The binder covered a mostly helical surface of dihydrofolate synthase/folylpolyglutamate synthase from Bacilli, where charged side chains lay beside nonpolar patches and adjoining loops. It was a 116-residue nanobody, numbered here sequentially along its chain rather than by an antibody scheme. All structures and effects were computed, and none was confirmed by experiment.

Target: MDGAHNPHAIKALLATLQERFADYRKEILFTCIKTKALEDMLDLLGAMPDTELTLTHFDDSRATDENVLEEAAKSRNLSYQGWQDFLEQKLTDKKEEKQTVRIVTGSLYFLSQVRAYLMERKNENGYTKD

Starting nanobody: QVQLQESGGGLVQAGGSLRLSCVASGRVPSRRVDVWFRQAPGKERKFVAAIVNELTLYAESVKGRFTISRDNAKNTVHLQMNSLKPEDTAVYYCHSFDTETREHYWGKGTQVTVSS

This is the structural model for those sequences.
Amino acid sequence: MDGAHNPHAIKALLATLQERFADYRKEILFTCIKTKALEDMLDLLGAMPDTELTLTHFDDSRATDENVLEEAAKSRNLSYQGWQDFLEQKLTDKKEEKQTVRIVTGSLYFLSQVRAYLMERKNENGYTKD
Amino acid sequence: QVQLQESGGGLVQAGGSLRLSCVASGRVPSRRVDVWFRQAPGKERKFVAAIVNELTLYAESVKGRFTISRDNAKNTVHLQMNSLKPEDTAVYYCHSFDTETREHYWGKGTQVTVSS
């Protein structure tokens, strides 16, 4: 995954999702670094069928301002939520019956924080799986 | 409220080219995402290409061979299809997403058949 100011990576992700997971429900958690392409990326994501989009913010000086992402979500009638809360809800929610793929995307810096969080959570539960 | 009509499909030999057009009429939104999908017999409808402003997106299977473009003055979206393969045989659908109302519009499709 590359940064949100590089729409090439979002384009590759969307193409893969539509090609490999066309019949899946897609749940995307998205944030990005500061970019002029934010609205276009959000509109592309919104145009994709069977896709639910949730925006979030991450703590990094390069991150798009929280109020910008919150307003973008509000104007598009999208969910806006803290990413740790979102992940904890999804990790504990066992009611999903449909084929669903969940994607965390938008920035390599964000993905690094998410990966570190998930690895720490796994170690605290006393389970390690390779 | 918005009506989409595809044209330009037909029968073509492998290696050939076709140019599809999608004309939007009615209350055409000023800001929209235009998308081409295709559906082969017995298969799921699959993404081909999308355009919003200057940003374009392609399925990996068509990248480098197909080009999406938009003529805003004519409310028309084009799909230039080069180096066609039998695997490209499908009904091609035009789709438009109004970014303000968040409504989705679909055309009726145009058949593309690529013979070997």
């Amino acid at each position: 995954m590359d940064g949100a100011h590089n729409p090439h990576a979002i384009k590759a992700l969307l193409a893969t999702l539509q090609e490999r997971f066309a019949d899946y429900r897609k749940e995307i958690l998205f944030t990005c670094i500061k970019t002029k392409a934010l609205e276009d990326m959000l509109d592309l994501l919104g145009a994709m069928p069977d896709t639910e989009l949730t925006l979030t913010h991450f703590d990094d000086s390069r991150a798009t301002d929280e109020n910008v992402l919150e307003e973008a979500a509000k104007s598009r009638n999208l969910s806006y939520q803290g990413w740790q809360d979102f992940l904890e809800q999804k990790l504990t929610d066992k009611k999903e019956e449909k084929q669903t793929v969940r994607i965390v995307t938008g920035s390599l810096y964000f993905l690094s924080q998410v990966r570190a969080y998930l690895m720490e959570r796994k170690n605290e539960n006393g389970y390690t799986k390779d | 409220q918005v009506q989409l009509q595809e044209s330009g499909g037909g029968l073509v030999q492998a290696g050939g080219s076709l140019r599809l057009s999608c004309v939007a009429s009615g209350r055409v939104p000023s800001r929209r995402v235009d998308v081409w999908f295709r559906q082969a017999p017995g298969k799921e409808r699959k993404f081909v290409a999308a355009i919003v402003n200057e940003l374009t997106l392609y399925a990996e299977s068509v990248k480098g061979r197909f080009t999406i473009s938009r003529d805003n003055a004519k409310n028309t979206v084009h799909l230039q299809m080069n180096s066609l393969k039998p695997e490209d045989t499908a009904v091609y659908y035009c789709h438009s997403f109004d970014t303000e109302t968040r409504e989705h519009y679909w055309g009726k499709g145009t058949q593309v058949t690529v013979s070997s």

Each variant was made from, and compared with, the best design so far, called the template. Initially, the binder's CDR1 faced target D40, D43 and A47, its CDR2 reached from D40 to K11 and L14, and its CDR3 extended toward R76.

## Variant 1: V52F

V52F, in CDR2, was predicted to be harmless. Valine had touched target D40, and the larger ring also reached D43 and L44. However, binder N53 lost its hydrogen bond to D40, and binder V33 and L55 also lost contacts, which may have offset the gain.

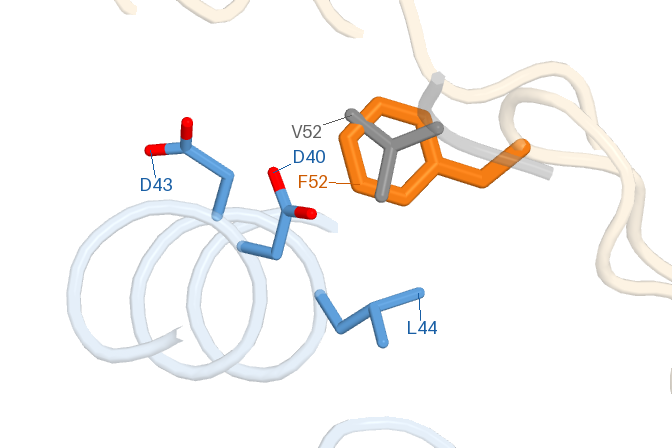
V52F beside target D40, D43 and L44, with the old side chain gray, the new one orange and target residues blue. These views use one predicted model apiece and draw its polar contacts as dashes; some don't hold up in repeat predictions, and the text doesn't count them.

## Variant 2: Y58D

The predicted effect of Y58D was neutral. Both side chains only grazed target A15, so this CDR2 position seemed peripheral, although binder L55 lost contact with target D40.

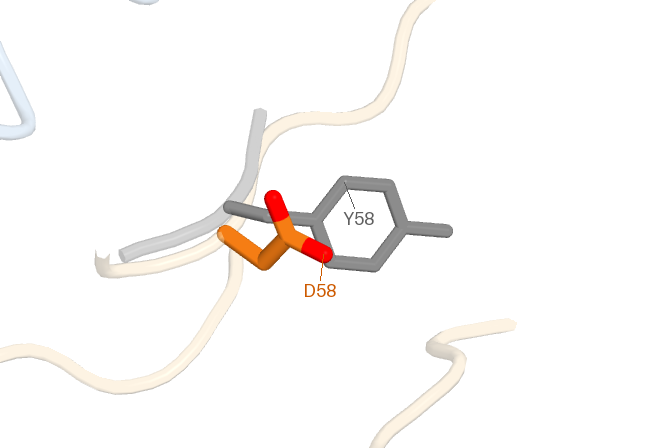
Y58D, with no target residue close enough to be drawn.

## Variant 3: T56R

T56R was predicted to make little difference. The CDR2 threonine had formed a backbone hydrogen bond with target K11, whereas arginine found no lasting partner. That bond appeared dispensable.

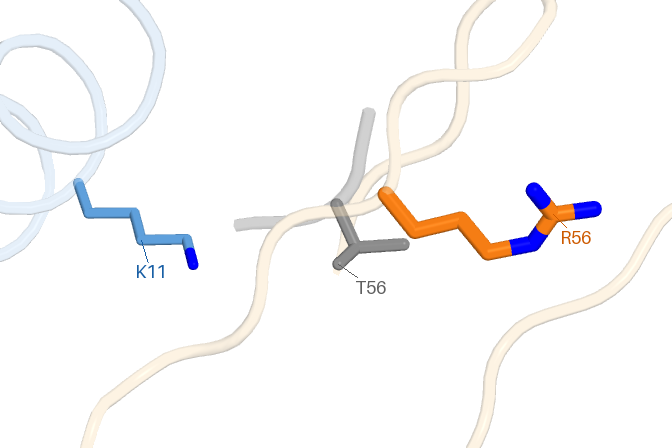
T56R and target K11.

## Variant 4: V33R and L57H

Together, V33R and L57H were predicted to be very harmful, and the binder could no longer be placed reliably. V33 in CDR1 had rested against target D43, L44 and A47, and L57 in CDR2 against K11 and L14. Larger, polar side chains may have suited these partly nonpolar sites poorly, but neither mutation was tested alone.

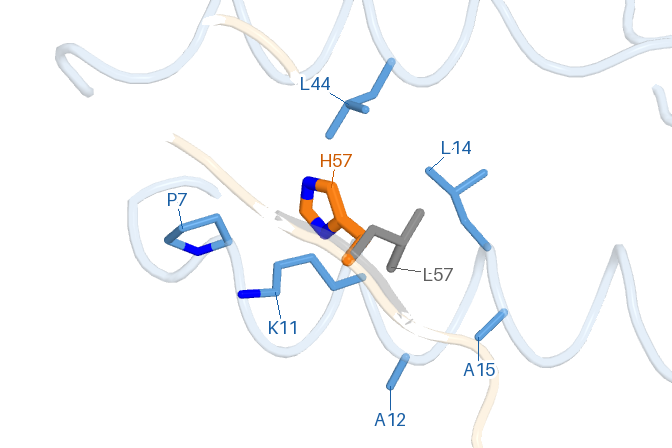
L57H laid onto the template's pose, near target P7, K11, L14 and L44.

## Variant 5: E100R

E100R, in CDR3, was predicted to be helpful. Glutamate had made no consistent contact, while the new residue formed a backbone hydrogen bond with target N77. Binder R102 gained a hydrogen bond to the target G46 backbone and a contact with L78. Closer seating of CDR3 plausibly outweighed a new approach between the like charges of binder R31 and target R76. This variant became the template.

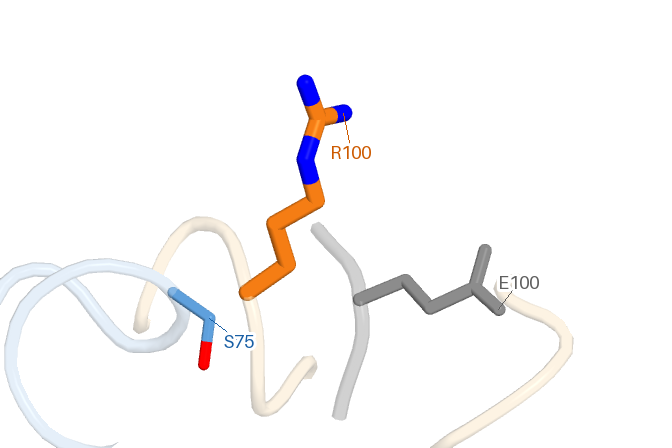
E100R and target S75.

## Variant 6: N53I and T101H

The pair N53I and T101H was predicted to be severely harmful, leaving the binding position uncertain. In the template, N53 in CDR2 had only brushed target D40, and T101 in CDR3 had only brushed N77. Such faint contacts did not explain the result or single out either mutation.

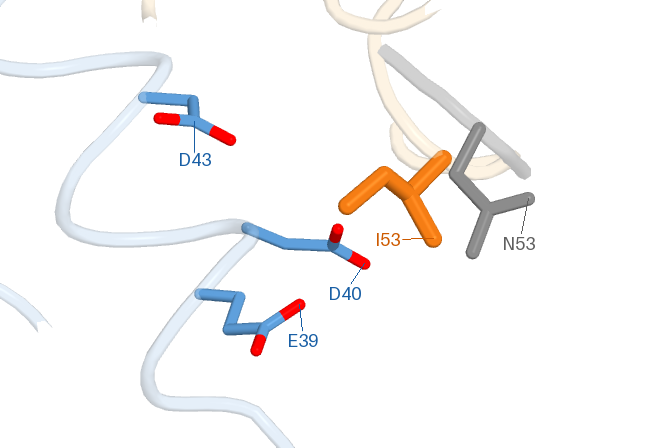
N53I laid onto the template's pose, near target E39, D40 and D43.

## Variant 7: T99V

A helpful effect was predicted for T99V. This CDR3 mutation replaced a hydroxyl with a methyl group, keeping the contact with target D43 and adding one with R76. Valine may have fitted better against the carbon portions of those charged side chains. It was carried forward in the template.

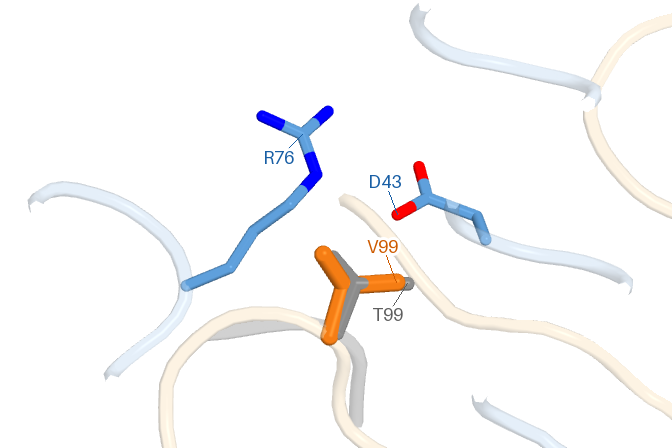
T99V with target D43 and R76.

## Variant 8: N53L

N53L alone was predicted to be very harmful, and no dependable complex emerged. Asparagine had only skimmed target D40 in this template, but it could donate a hydrogen bond, as it had in the starting design. Both this result and variant 6 suggested that a branched hydrocarbon was unsuitable beside the target's acidic cluster.

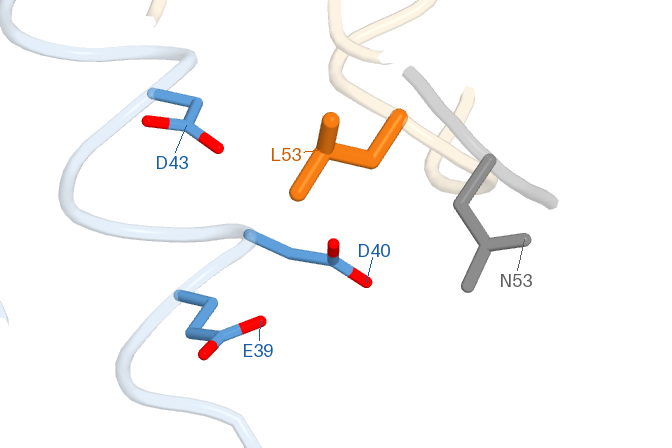
N53L laid onto the template's pose, near target E39, D40 and D43.

## Variant 9: R31K

R31K, in CDR1, was predicted to be harmful despite conserving the charge. Arginine had formed salt bridges with target D40 and D43, but lysine held no stable contact. Binder N53 regained its hydrogen bond to D40, while binder R102 lost its bond to the target G46 backbone. In this template, the broad guanidinium group probably spanned the aspartates better than an amine could.

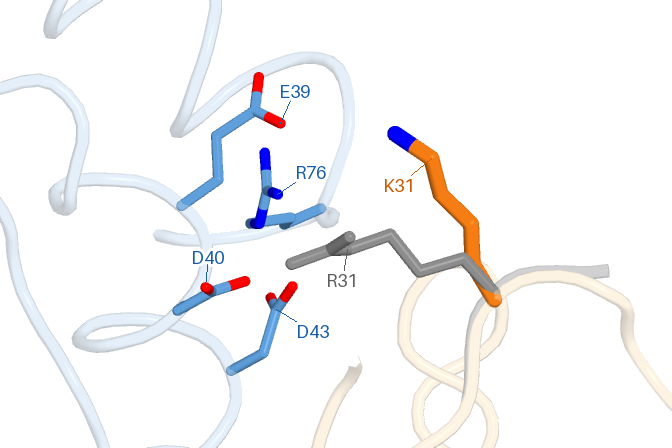
R31K with target E39, D40, D43 and R76.

## Variant 10: L57F

For L57F, the predicted effect was strongly harmful. Leucine had lain against target K11 and L14, whereas phenylalanine met P7 and L44. Despite some gains elsewhere, binder F47, V52 and L55 lost contacts with target M48, D40 and P7, respectively. The rigid ring may have been too bulky, displacing its neighbors.

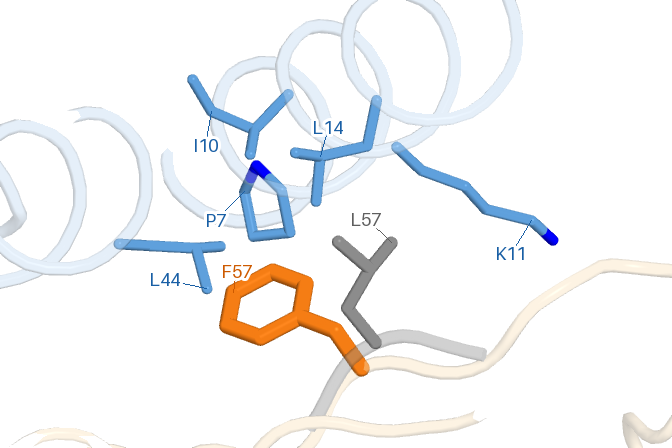
L57F among target P7, I10, K11, L14 and L44.

## Variant 11: L55M and L57A

Combining L55M and L57A in CDR2 was predicted to be helpful. Methionine retained leucine's contacts with target P7, K11, D40 and L44 and added M41. Alanine kept K11 but gave up L14, which binder F47 now touched. Binder V35 also reached target M48, and binder N53 hydrogen-bonded to D40. A flexible side chain beside a small one may have let the surfaces settle together, although their contributions were not separated. Both mutations entered the template.

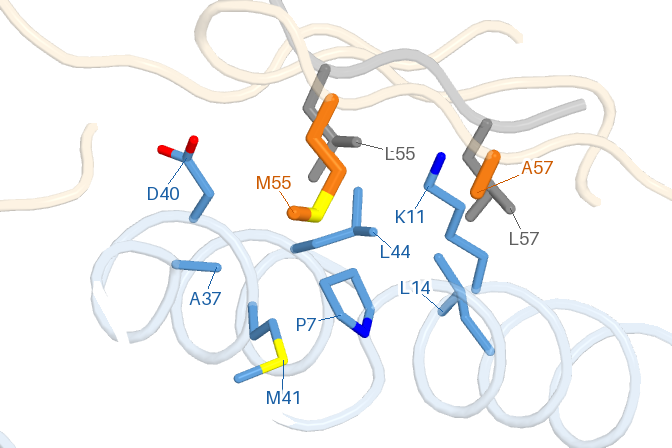
L55M and L57A with target P7, K11, L14, D40, M41 and L44.

## Variant 12: F97R

F97R, in CDR3, was predicted to be harmful. Phenylalanine had covered target G46 and A47, and arginine hydrogen-bonded to the backbone of both. Meanwhile, binder R102 lost its hydrogen bonds to the G46 and R76 backbones, along with its packing against R76. The new arginine may have competed with one already well placed.

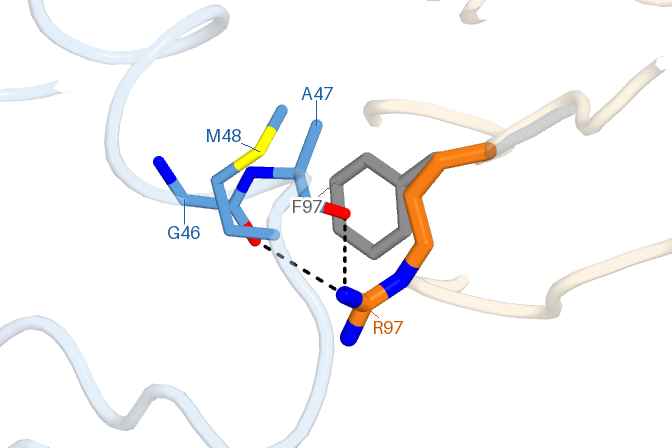
F97R with target G46, A47 and M48.

## Variant 13: R31K and V52A

When paired, R31K and V52A were predicted to be harmless. Lysine exchanged arginine's salt bridges to target D40 and D43 for one to E39, while alanine kept target L44 but released D40. Binder E60 gained a backbone hydrogen bond with target E19, and binder T56 lost its own with K11. Unlike in variant 9, lysine found an acidic partner, perhaps owing to V52A or the changed template.

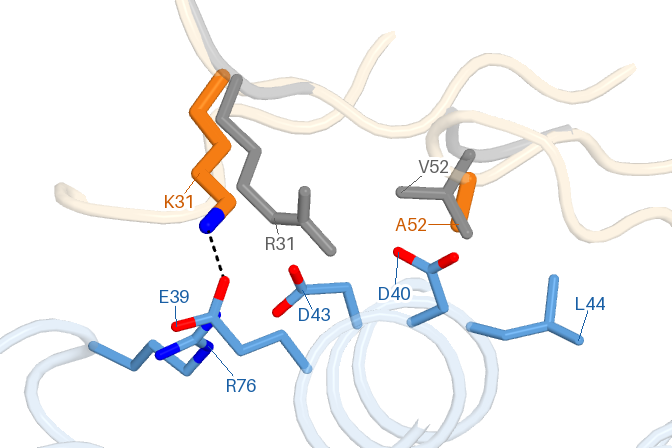
R31K and V52A with target E39, D40, D43, L44 and R76.

## Variant 14: V52R and V99K

V52R with V99K was predicted to be highly harmful and yielded no reliable binding mode. Binder V52 had contacted target D40 and L44, and binder V99 had contacted D43 and R76. Despite the nearby aspartates, long cationic side chains may have been hard to accommodate, and lysine could have been repelled by R76. Either mutation, or both, could have been responsible.

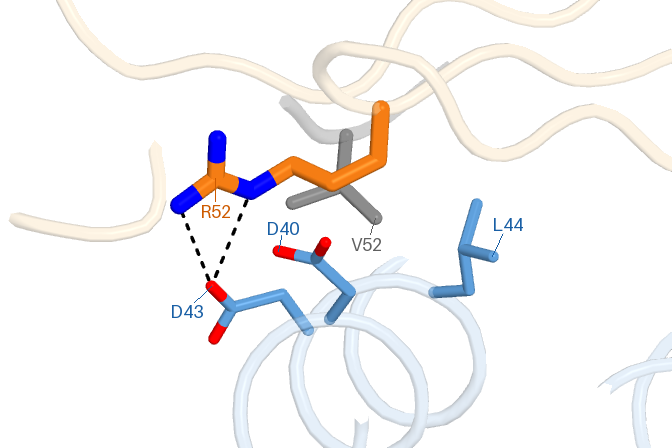
V52R near target D40, D43 and L44.

## Variant 15: T56I

Essentially no change was predicted for T56I. Isoleucine made only glancing contact with target K11, and the backbone hydrogen bond disappeared. As in variant 3, little seemed to depend on it.

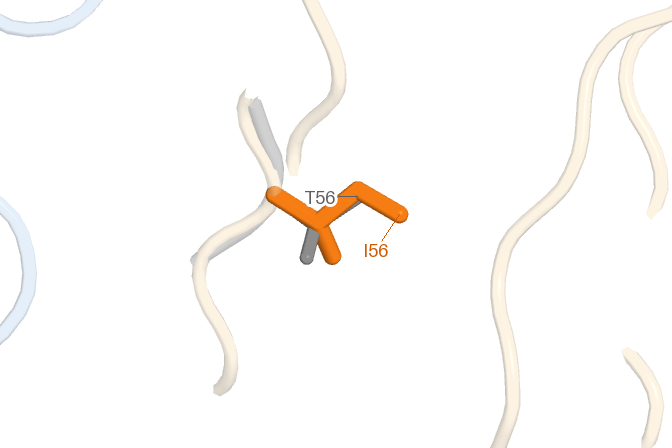
T56I, with no target residue close enough to be drawn.

## Variant 16: F97I

The mutation F97I was predicted to be harmful. Isoleucine retained target A47 but not G46. Binder R102 lost its hydrogen bond to the target R76 backbone, and binder H104 separated from target P49. Taken with variant 12, this suggested that the flat aromatic ring both covered the small target residues and supported the rest of CDR3.

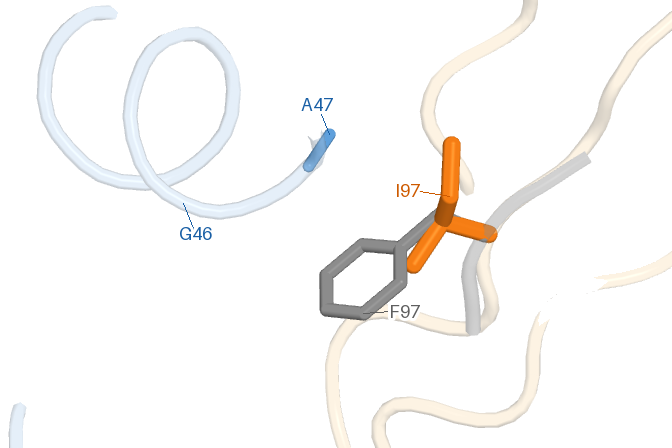
F97I with target G46 and A47.

## Variant 17: R102G

R102G was predicted to have a harmful effect. Arginine had hydrogen-bonded to the backbones of target G46 and R76 and lain along R76, N77 and L78. Glycine preserved none of this, and binder V99 and H104 lost target R76 and P49, respectively. Removing the side chain probably freed CDR3 from an anchor.

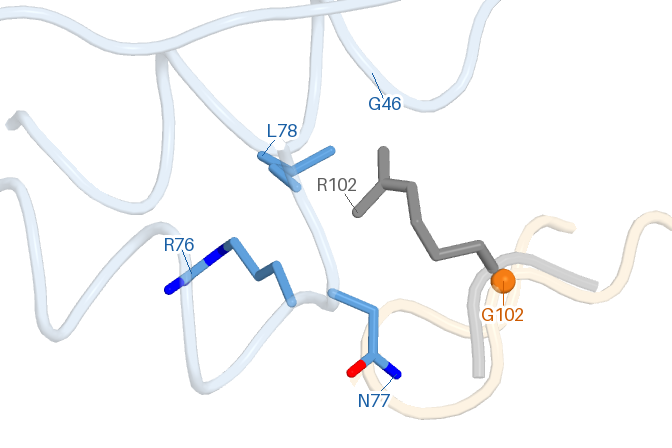
R102G with target G46, R76, N77 and L78.

## Variant 18: R31E and A57V

Jointly, R31E and A57V were predicted to be harmful. Glutamate lost arginine's salt bridges to target D40 and D43 and its hydrogen bond to the E39 backbone. Valine added target L44 to alanine's contact with K11, but binder M55 lost K11 and M41. New hydrogen bonds from binder R100 to target S75 did not compensate. Both charge repulsion and crowding were plausible causes.

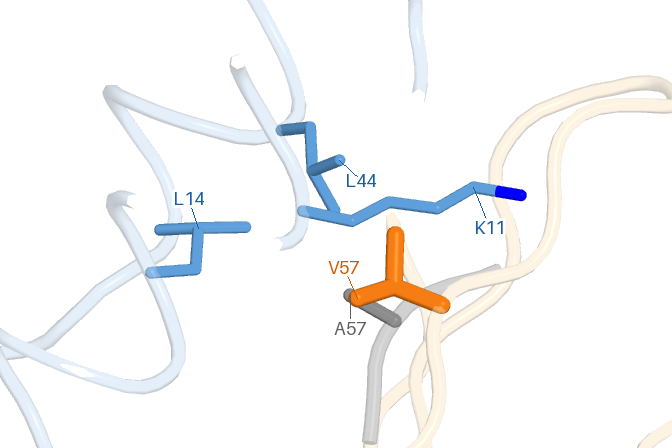
A57V with target K11, L14 and L44.

## The final design and the target's preferences

Variant 11 was the best overall, carrying L55M, L57A, T99V and E100R. It was predicted to be far better than the starting nanobody, with a confidently modelled interface.

Final nanobody: QVQLQESGGGLVQAGGSLRLSCVASGRVPSRRVDVWFRQAPGKERKFVAAIVNEMTAYAESVKGRFTISRDNAKNTVHLQMNSLKPEDTAVYYCHSFDVRTREHYWGKGTQVTVSS

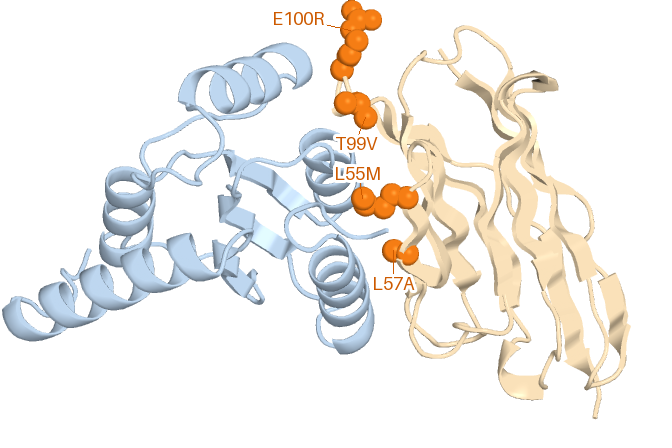
The final complex, with the target pale blue, the binder pale orange and the mutated side chains as orange spheres.

At the target's acidic E39, D40 and D43, the predictions favored a positive charge at binder position 31, most dependably arginine, and the polar asparagine at 53. Against target P7, K11, M41 and L44, they favored flexible methionine at binder 55 paired with small alanine at 57, with binder F47 covering nearby L14. In CDR3, they favored phenylalanine at 97 over target G46 and A47, valine at 99 against D43 and R76, and arginines at 100 and 102, the latter bonding to exposed target backbone.

Binder positions 56 and 58 tolerated the substitutions tried, and 52 accepted nonpolar residues of different sizes. The predictions argued against branched nonpolar residues at 53, a bulky ring at 57, and replacing F97 or R102. They also disfavored charges at 33, 52 and 99 and an acid at 31, although each was tested only alongside another mutation.